A proline set within a helix marked the middle of this binding site, on a Solanaceae protein known as pentatricopeptide repeat-containing protein At1g12700, mitochondrial. Every structure and outcome here was predicted by a model, so each is plausible but untested by experiment.

Here was the target: MVRMNPLPSLPVFCQLFKTMLSMKHYSSVVSLFQDMQKLGIQINGFILCSVINSYCLMHRSDIAFSVLPIYVKSDIPFNVVTFITLVTGLFAENNVKDVVQLFKKMVMENICEANRVMYGTVMNGLSKRGHTQKTLSLLQLMEKKKKIKPDICKYSIVVDALCKVGNLDVASNLLNEMKQKAFLQT

And here was the starting minibinder, 67 residues long: MSELIDEWWEALERLLEVSARRRGNEELLEKRRKFVFGFVNALFDGDREAMAETVRKMKAFVDELEQ

Here is the predicted structure of the unmutated complex.
């Protein structure tokens, strides 16, 4: 390490991360990140996202959370892609409770603005795991948002979940609401 | 804030090493989850005292395990 004089530039490190990610060498990604931290090398949002993604793909989403404070230390803004990655990792590990808590924190504390993809990711994951009431509650939350209205896909997720649990009256009412909103959106 | 996050990360690396040597210890892994989520939640709340308390508790825990 001392013999690396001068140290590689940040673009060179980013290319190494890209290469290791393309080869699915996730343990190498996190190892390089740890070395960069020990050496005090400047990092950016791409490196942080790469490390979080690698931990999640290694089924260590709890350790992926431990990277979030480094965003604050490095004055790097949080972005919605980071939280989508964490949510996806938590779902893959069946940590539904942690997904709900993270999403609540994100929305309630205004840490990062959720987009349609984020809502869809959470709703689809909850629906697939039988959390029908929580899925419906998220659709209702989206309906209250000024910037993000549910699309046909979001209504379809909830209608399907309600049908599977036998709540056909609620599913029928929601399907009618869906048809009405689709007409108004055109 | 930077010094507190550095202290946290250093203590976390020690805890991760101990966790790797004690694979399958569910009590240890649950404690690790509590430290990580506790610190991250305190960070989101802007609660520096809760952040510092989490670091102190985590350091003491790791010190005990490294005996």
């Amino acid at each position: 390490m001392v013999r690396m004089n001068p140290l590689p530039s940040l673009p060179v490190f980013c290319q190494l991360f890209k290469t290791m990610l393309s080869m699915k060498h996730y343990s190498s990604v996190v190892s390089l990140f740890q070395d960069m931290q020990k050496l005090g090398i400047q990092i950016n949002g791409f490196i942080l996202c790469s490390v979080i993604n690698s931990y999640c793909l290694m089924h260590r989403s709890d350790i992926a959370f431990s990277v979030l404070p480094i965003y604050v230390k490095s004055d790097i803004p949080f972005n919605v892609v980071t939280f989508i990655t964490l949510v996806t990792g938590l779902f893959a590990e069946n940590n539904v409770k942690d997904v709900v808590q993270l999403f609540k924190k994100m929305v309630m504390e205004n840490i990062c603005e959720a987009n349609r993809v984020m809502y869809g990711t959470v709703m689809n994951g909850l629906s697939k795991r039988g959390h029908t009431q929580k899925t419906l509650s998220l659709l209702q939350l989206m309906e209250k948002k000024k910037k993000i209205k549910p699309d046909i896909c979001k209504y379809s997720i909830v209608v399907d979940a309600l049908c599977k649990v036998g709540n056909l009256d609620v599913a029928s009412n929601l399907l009618n609401e869906m048809k009405q909103k689709a007409f108004l959106q055109t | 804030m930077s010094e507190l996050i550095d202290e946290w990360w250093e203590a976390l690396e020690r805890l991760l090493e101990v966790s790797a040597r004690r694979r399958g210890n569910e009590e240890l892994l649950e404690k690790r989850r509590k430290f990580v989520f506790g610190f991250v939640n305190a960070l989101f709340d802007g609660d520096r005292e809760a952040m510092a308390e989490t670091v102190r508790k985590m350091k003491a825990f790791v010190d005990e395990l490294e005996q």

That proline was the target's P69, and two binder helices lay against it. The first reached the target's I70 and K73. The second ran from the target's acidic D62 and D98, past F65, to a hydrophobic patch around F78 and I111. Each mutant was compared with its parent sequence, the best design up to that point.

## Mutant 1: W8F and V55I

We begin with the binder's W8, which rested on the target's S66 and P69, and V55, on the third helix, which had no lasting target contact. The predicted effect of W8F with V55I was positive, and both mutations entered the parent sequence. F8 kept only S66, I55 stayed off the interface, and the binder's W9 lost the target's F33. These contacts did not explain the gain.

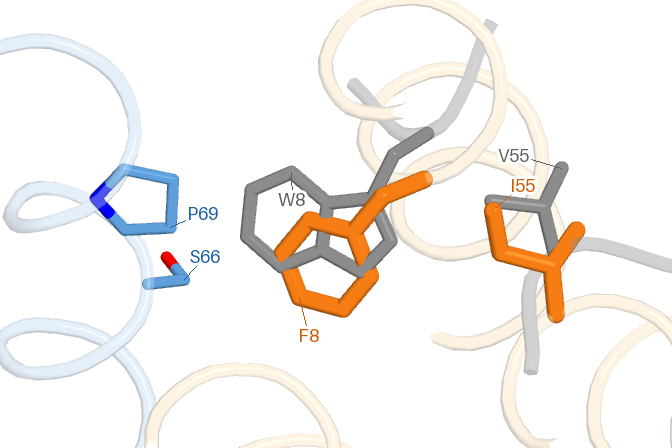
W8F and V55I, with old side chains in gray, new ones in orange, and the target's S66 and P69 in blue. These views use one predicted model apiece and draw its polar contacts as dashes; a bond that most other predictions lack is treated as absent in the text.

## Mutant 2: L16W and F44Y

L16W enlarged a leucine touching the target's I63, while F44Y added a hydroxyl to a ring nestled against L68, F78 and I111. This was a much poorer predicted binder. W16 kept I63 and reached the target's R60; Y44 traded L68 and F78 for V72 and M106. Perhaps the hydroxyl displaced the ring from its hydrophobic seat.

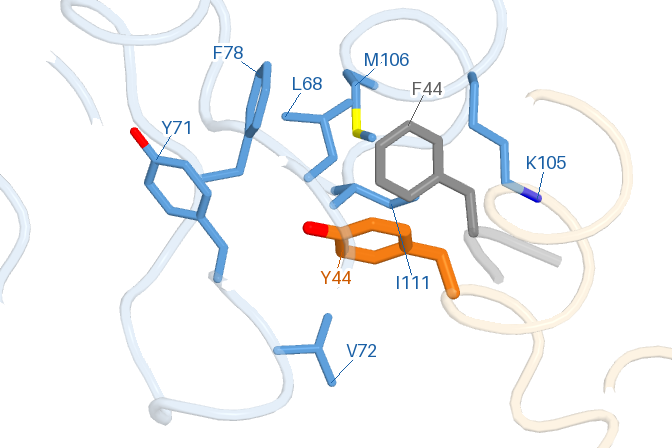
F44Y among target residues including L68, V72, F78, M106 and I111.

## Mutant 3: R32Y and F39Y

R32Y replaced an arginine that formed a salt bridge with the target's D62 and leaned on I63, and F39Y altered a ring on P69. The predicted effect was strongly negative. Y39 still met the proline, but Y32 merely touched D62, so the lost charge pair was a plausible cause.

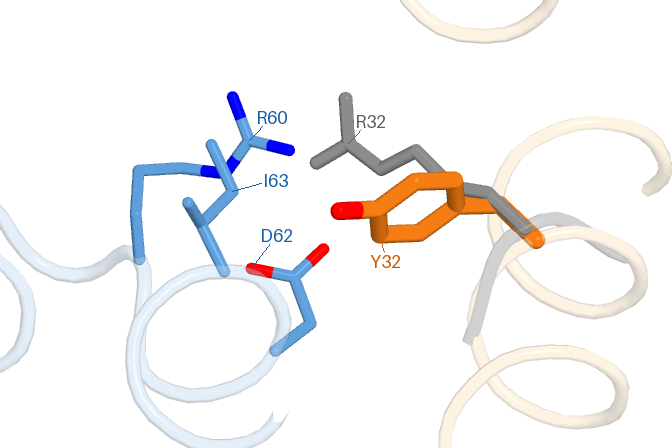
R32Y beside the target's R60, D62 and I63.

## Mutant 4: S2E and F44H

S2E changed a serine that grazed the target's K73, and F44H changed the ring in the hydrophobic patch. Predicted binding was far poorer, and the model could not place the binder reliably. Histidine, smaller and more polar, probably suited that patch badly.

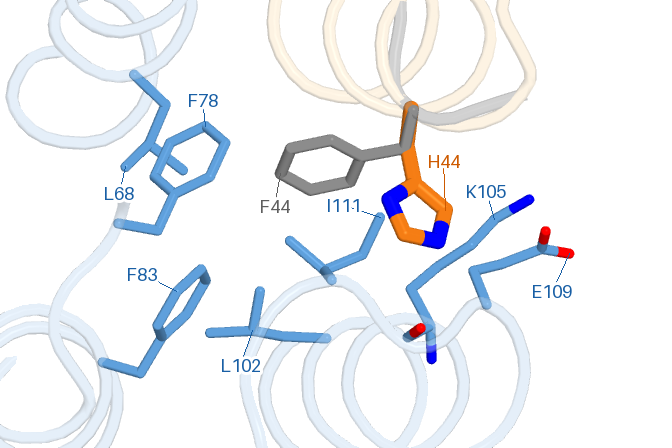
F44H laid onto the parent's pose, near the target's L68, F78, F83 and I111.

## Mutant 5: F8S and F37Y

Now consider two other binder rings. F8S removed the one on the target's S66, and F37Y extended the one against D62, F65 and D98. The result was a poorer predicted binder. Y37 kept its neighbors and gained a hydrogen bond to D98, but S8 fell out of contact, a loss that may have outweighed the new bond.

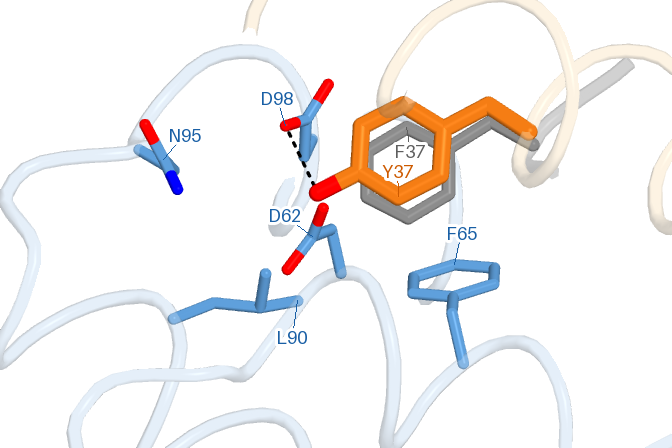
F37Y with the target's D62, F65 and D98.

## Mutant 6: W9Y and F37V

W9Y replaced a tryptophan lying on the target's S66 and I70, while F37V shrank the side chain against D62, F65 and D98. Together they made a better predicted binder, which became the parent sequence.

Y9 hydrogen-bonded to the target backbone at S66 and I70 and rested on P69 and I70. V37 kept F65 and D98, and the binder's N41 gained a hydrogen bond to the target's Q101. Proline cannot donate the usual helical hydrogen bond, so the nearby backbone may have been unusually open to a tyrosine hydroxyl. Still, either mutation could have supplied the gain.

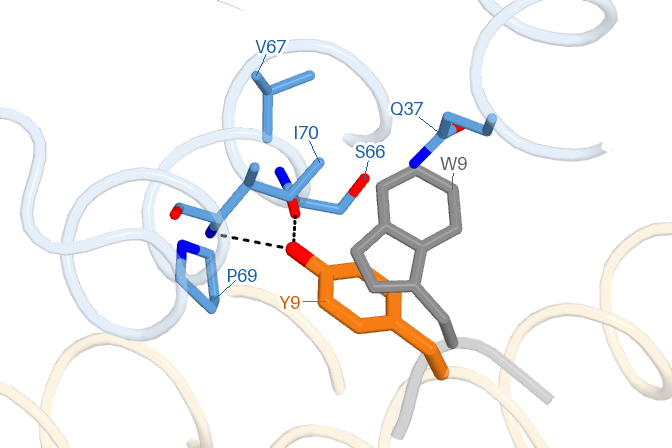
W9Y against the target's S66, P69 and I70.

## Mutant 7: L43A and F44R

L43A trimmed a leucine covering the target's P69 and V72. F44R replaced the ring that now touched the target's L68, F78, F83, K105 and I111. The predicted effect was large and negative, with no dependable pose. Removing hydrophobic bulk while bringing a positive charge toward K105 was probably costly.

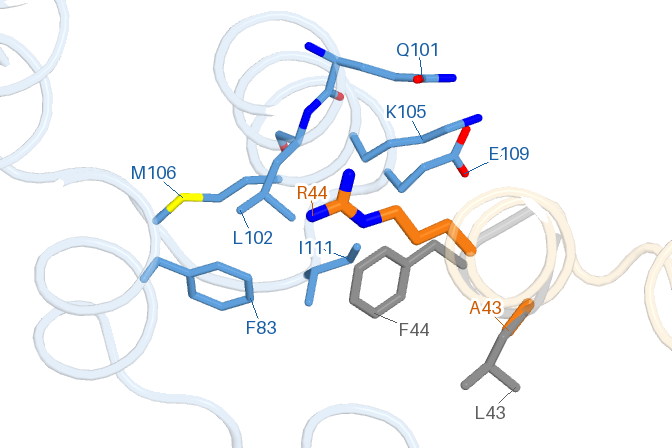
F44R and L43A laid onto the parent's pose, near the target's F83, K105 and I111.

## Mutant 8: Y9N and R32N

Y9N and R32N put asparagine in place of both the tyrosine bonded to the target backbone and the arginine paired with the target's D62. A far poorer predicted binder emerged. Neither asparagine held a contact, presumably because both were too short.

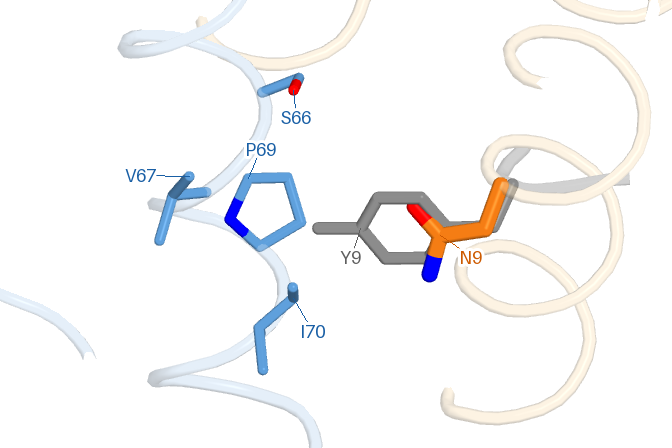
Y9N near the target's S66, P69 and I70.

## Mutant 9: I5T and L16W

The binder's I5 spanned the target's P69, V72 and K73, and its L16 touched I63. With I5T and L16W, the predicted effect was negative. W16 still met I63, but T5 kept only K73, and the binder's F8 slipped off S66. Thinner hydrophobic cover around the proline may have been responsible.

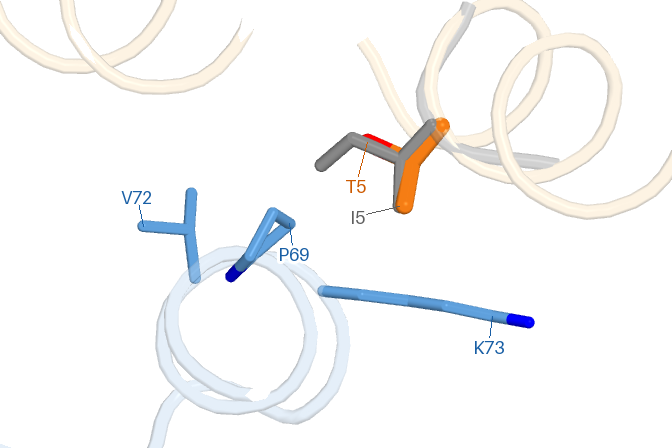
I5T beside the target's P69, V72 and K73.

## Mutant 10: F39R and D45E

F39R replaced a ring on the target's P69, and D45E lengthened an acid that paired with the target's K105, close to E109. Predicted binding was much poorer, and no trustworthy arrangement emerged. Arginine may have been a poor cover for proline, and glutamate may have felt more repulsion from E109.

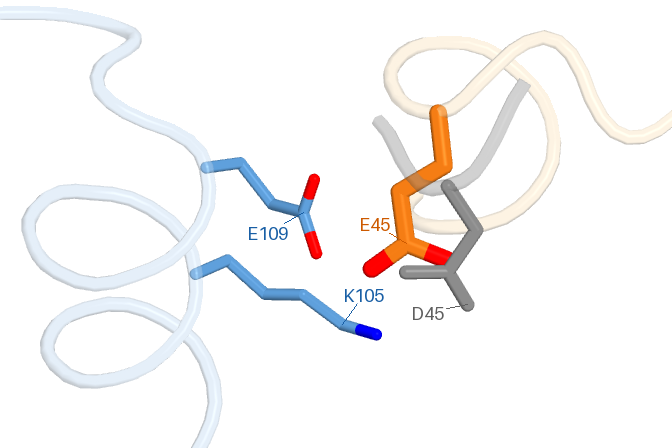
D45E laid onto the parent's pose, with the target's K105 and E109.

## Mutant 11: F8L and F44M

F8L and F44M exchanged the rings on the target's S66 and in its hydrophobic patch for nonaromatic, still greasy side chains. The predicted effect was sharply negative. L8 only brushed P69, while M44 gained the target's L102 but lost L68 and F78. This suggested that shape mattered as well as hydrophobicity.

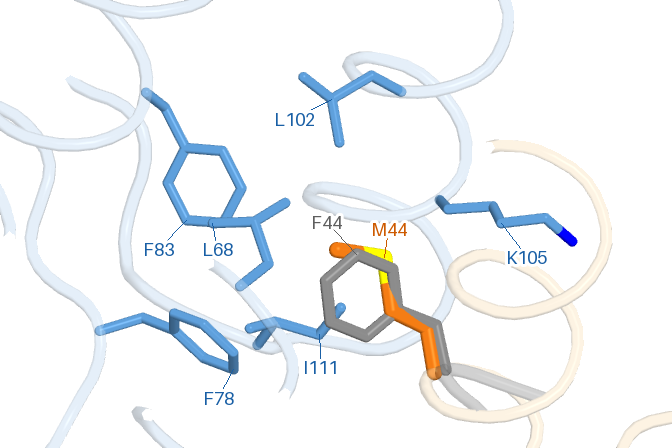
F44M among the target's L68, F78, F83 and L102.

## Mutant 12: Y9F and F44A

Y9F deleted the hydroxyl bonded to the target backbone, and F44A deleted the ring against the target's L68, F78 and F83. This mutant was a much poorer predicted binder, and its placement was uncertain. The missing hydrogen bonds, the vacated patch, or both could have accounted for that.

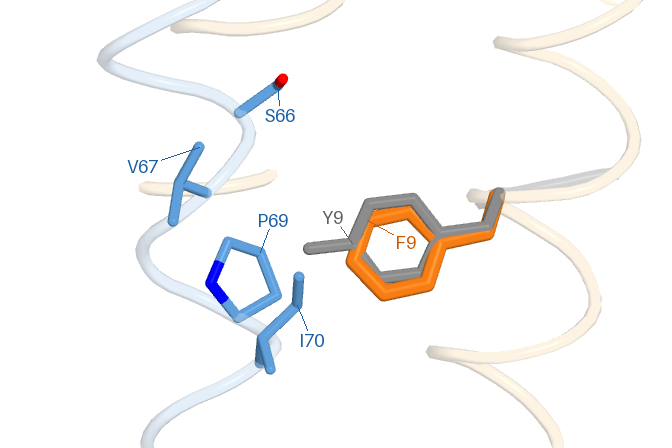
Y9F laid onto the parent's pose, near the target's S66, P69 and I70.

## Mutant 13: R33T and F44W

R33T replaced an arginine that touched the target's D62 and N95 and formed a salt bridge with D98. F44W enlarged the ring in the hydrophobic patch. The pair had a strongly negative predicted effect. T33 kept only D62, W44 swapped F78 for L102, and the binder's V37 contact with D98 and N41 bond to Q101 disappeared. A lost charge pair and a bulkier ring may have unsettled the second helix.

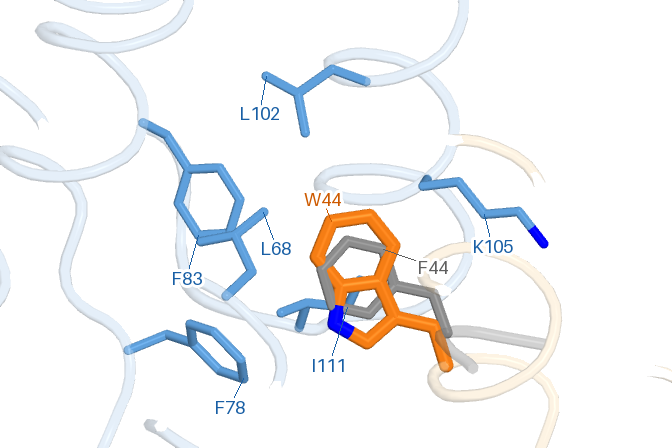
F44W among the target's L68, F78, F83 and L102.

## Mutant 14: V36E and V37D

Both binder valines touched the target's F65, with V36 also on S66 and V37 on D98. V36E with V37D gave a far poorer predicted binder that could not be positioned with confidence. The acids probably suffered from burial against F65 and repulsion by the target's D62 and D98.

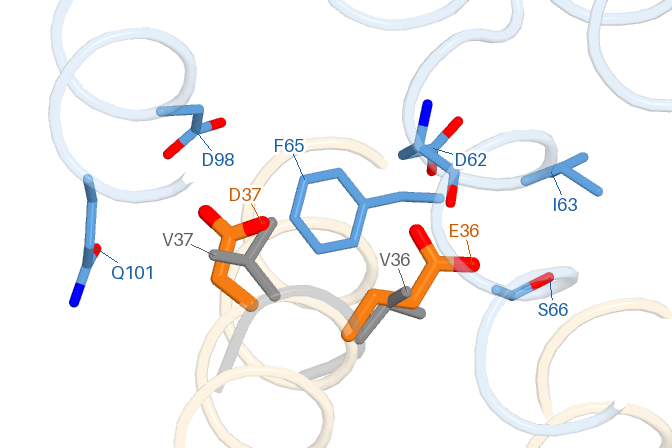
V36E and V37D laid onto the parent's pose, near the target's D62, F65, S66 and D98.

## Mutant 15: Y9E and F39G

Y9E replaced the tyrosine bonded to the target's S66 and I70, and F39G stripped a side chain from over P69. The predicted effect was heavily negative. E9 found a salt bridge with the target's K73, but G39 made no lasting contact, and the binder's F8 and F44 lost S66 and F83, respectively. The new charge pair apparently could not repay those losses.

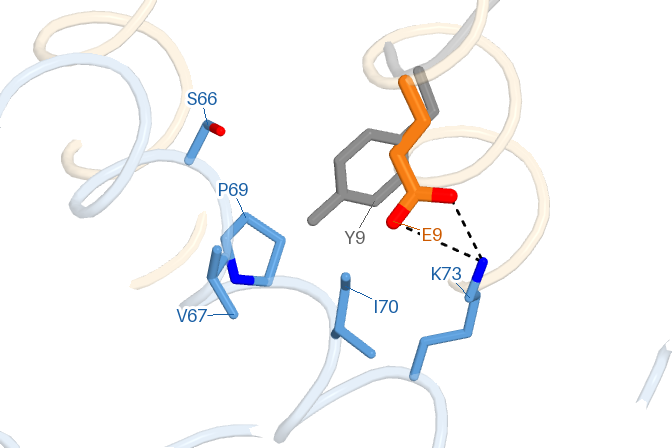
Y9E with the target's S66, P69, I70 and K73.

## Mutant 16: Y9Q and R33Y

Y9Q changed that same backbone-bonded tyrosine, and R33Y changed the arginine paired with the target's D98. What resulted was a much poorer predicted binder. Q9 only skimmed I70, while Y33 kept the arginine's neighbors but offered D98 a hydrogen bond in place of a salt bridge. Both changes may have loosened the interface.

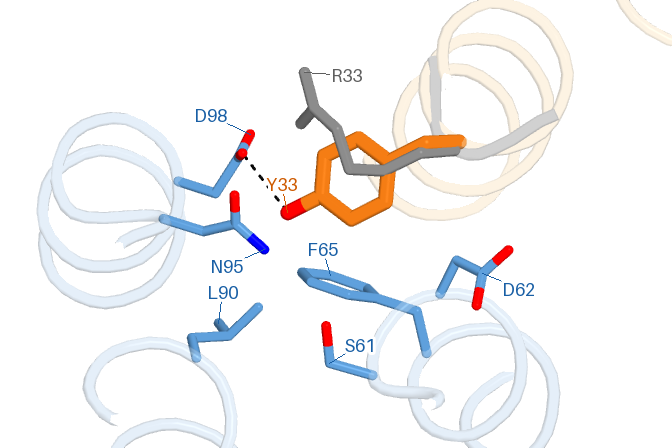
R33Y beside the target's D62, N95 and D98.

## What the predictions favored

The best design was mutant 6, carrying W8F, W9Y, F37V and V55I: MSELIDEFYEALERLLEVSARRRGNEELLEKRRKFVVGFVNALFDGDREAMAETIRKMKAFVDELEQ

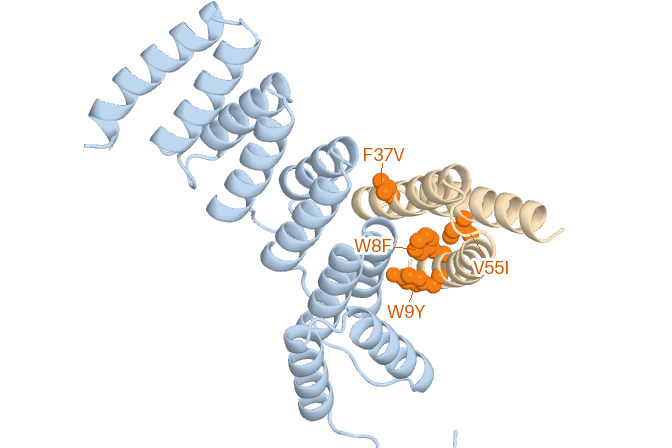
The final complex, with the target in pale blue, the binder in pale orange, and side chains that differ from the start as orange spheres.

So what did this target want? Mutations always came in pairs, which leaves each position's role an inference. Around the target's P69, the predictions favored hydrophobic cover from the binder's I5, F39, V40 and L43, with F8 nearby and a tyrosine at position 9 reaching the target backbone. In the hydrophobic patch they favored phenylalanine at binder position 44: every mutant that replaced it, whether with something larger, smaller or more polar, fared far worse.

Over the target's F65, the preferred design placed valines at 36 and 37. Around the edges, its R32 and R33 paired with the target's D62 and D98, its D6 and D45 with K73 and K105, and its N41 with Q101. The predictions argued against acids facing F65, against stripping cover from the proline, and against giving up either arginine. A new hydrogen bond or salt bridge did not rescue mutants that also surrendered established packing.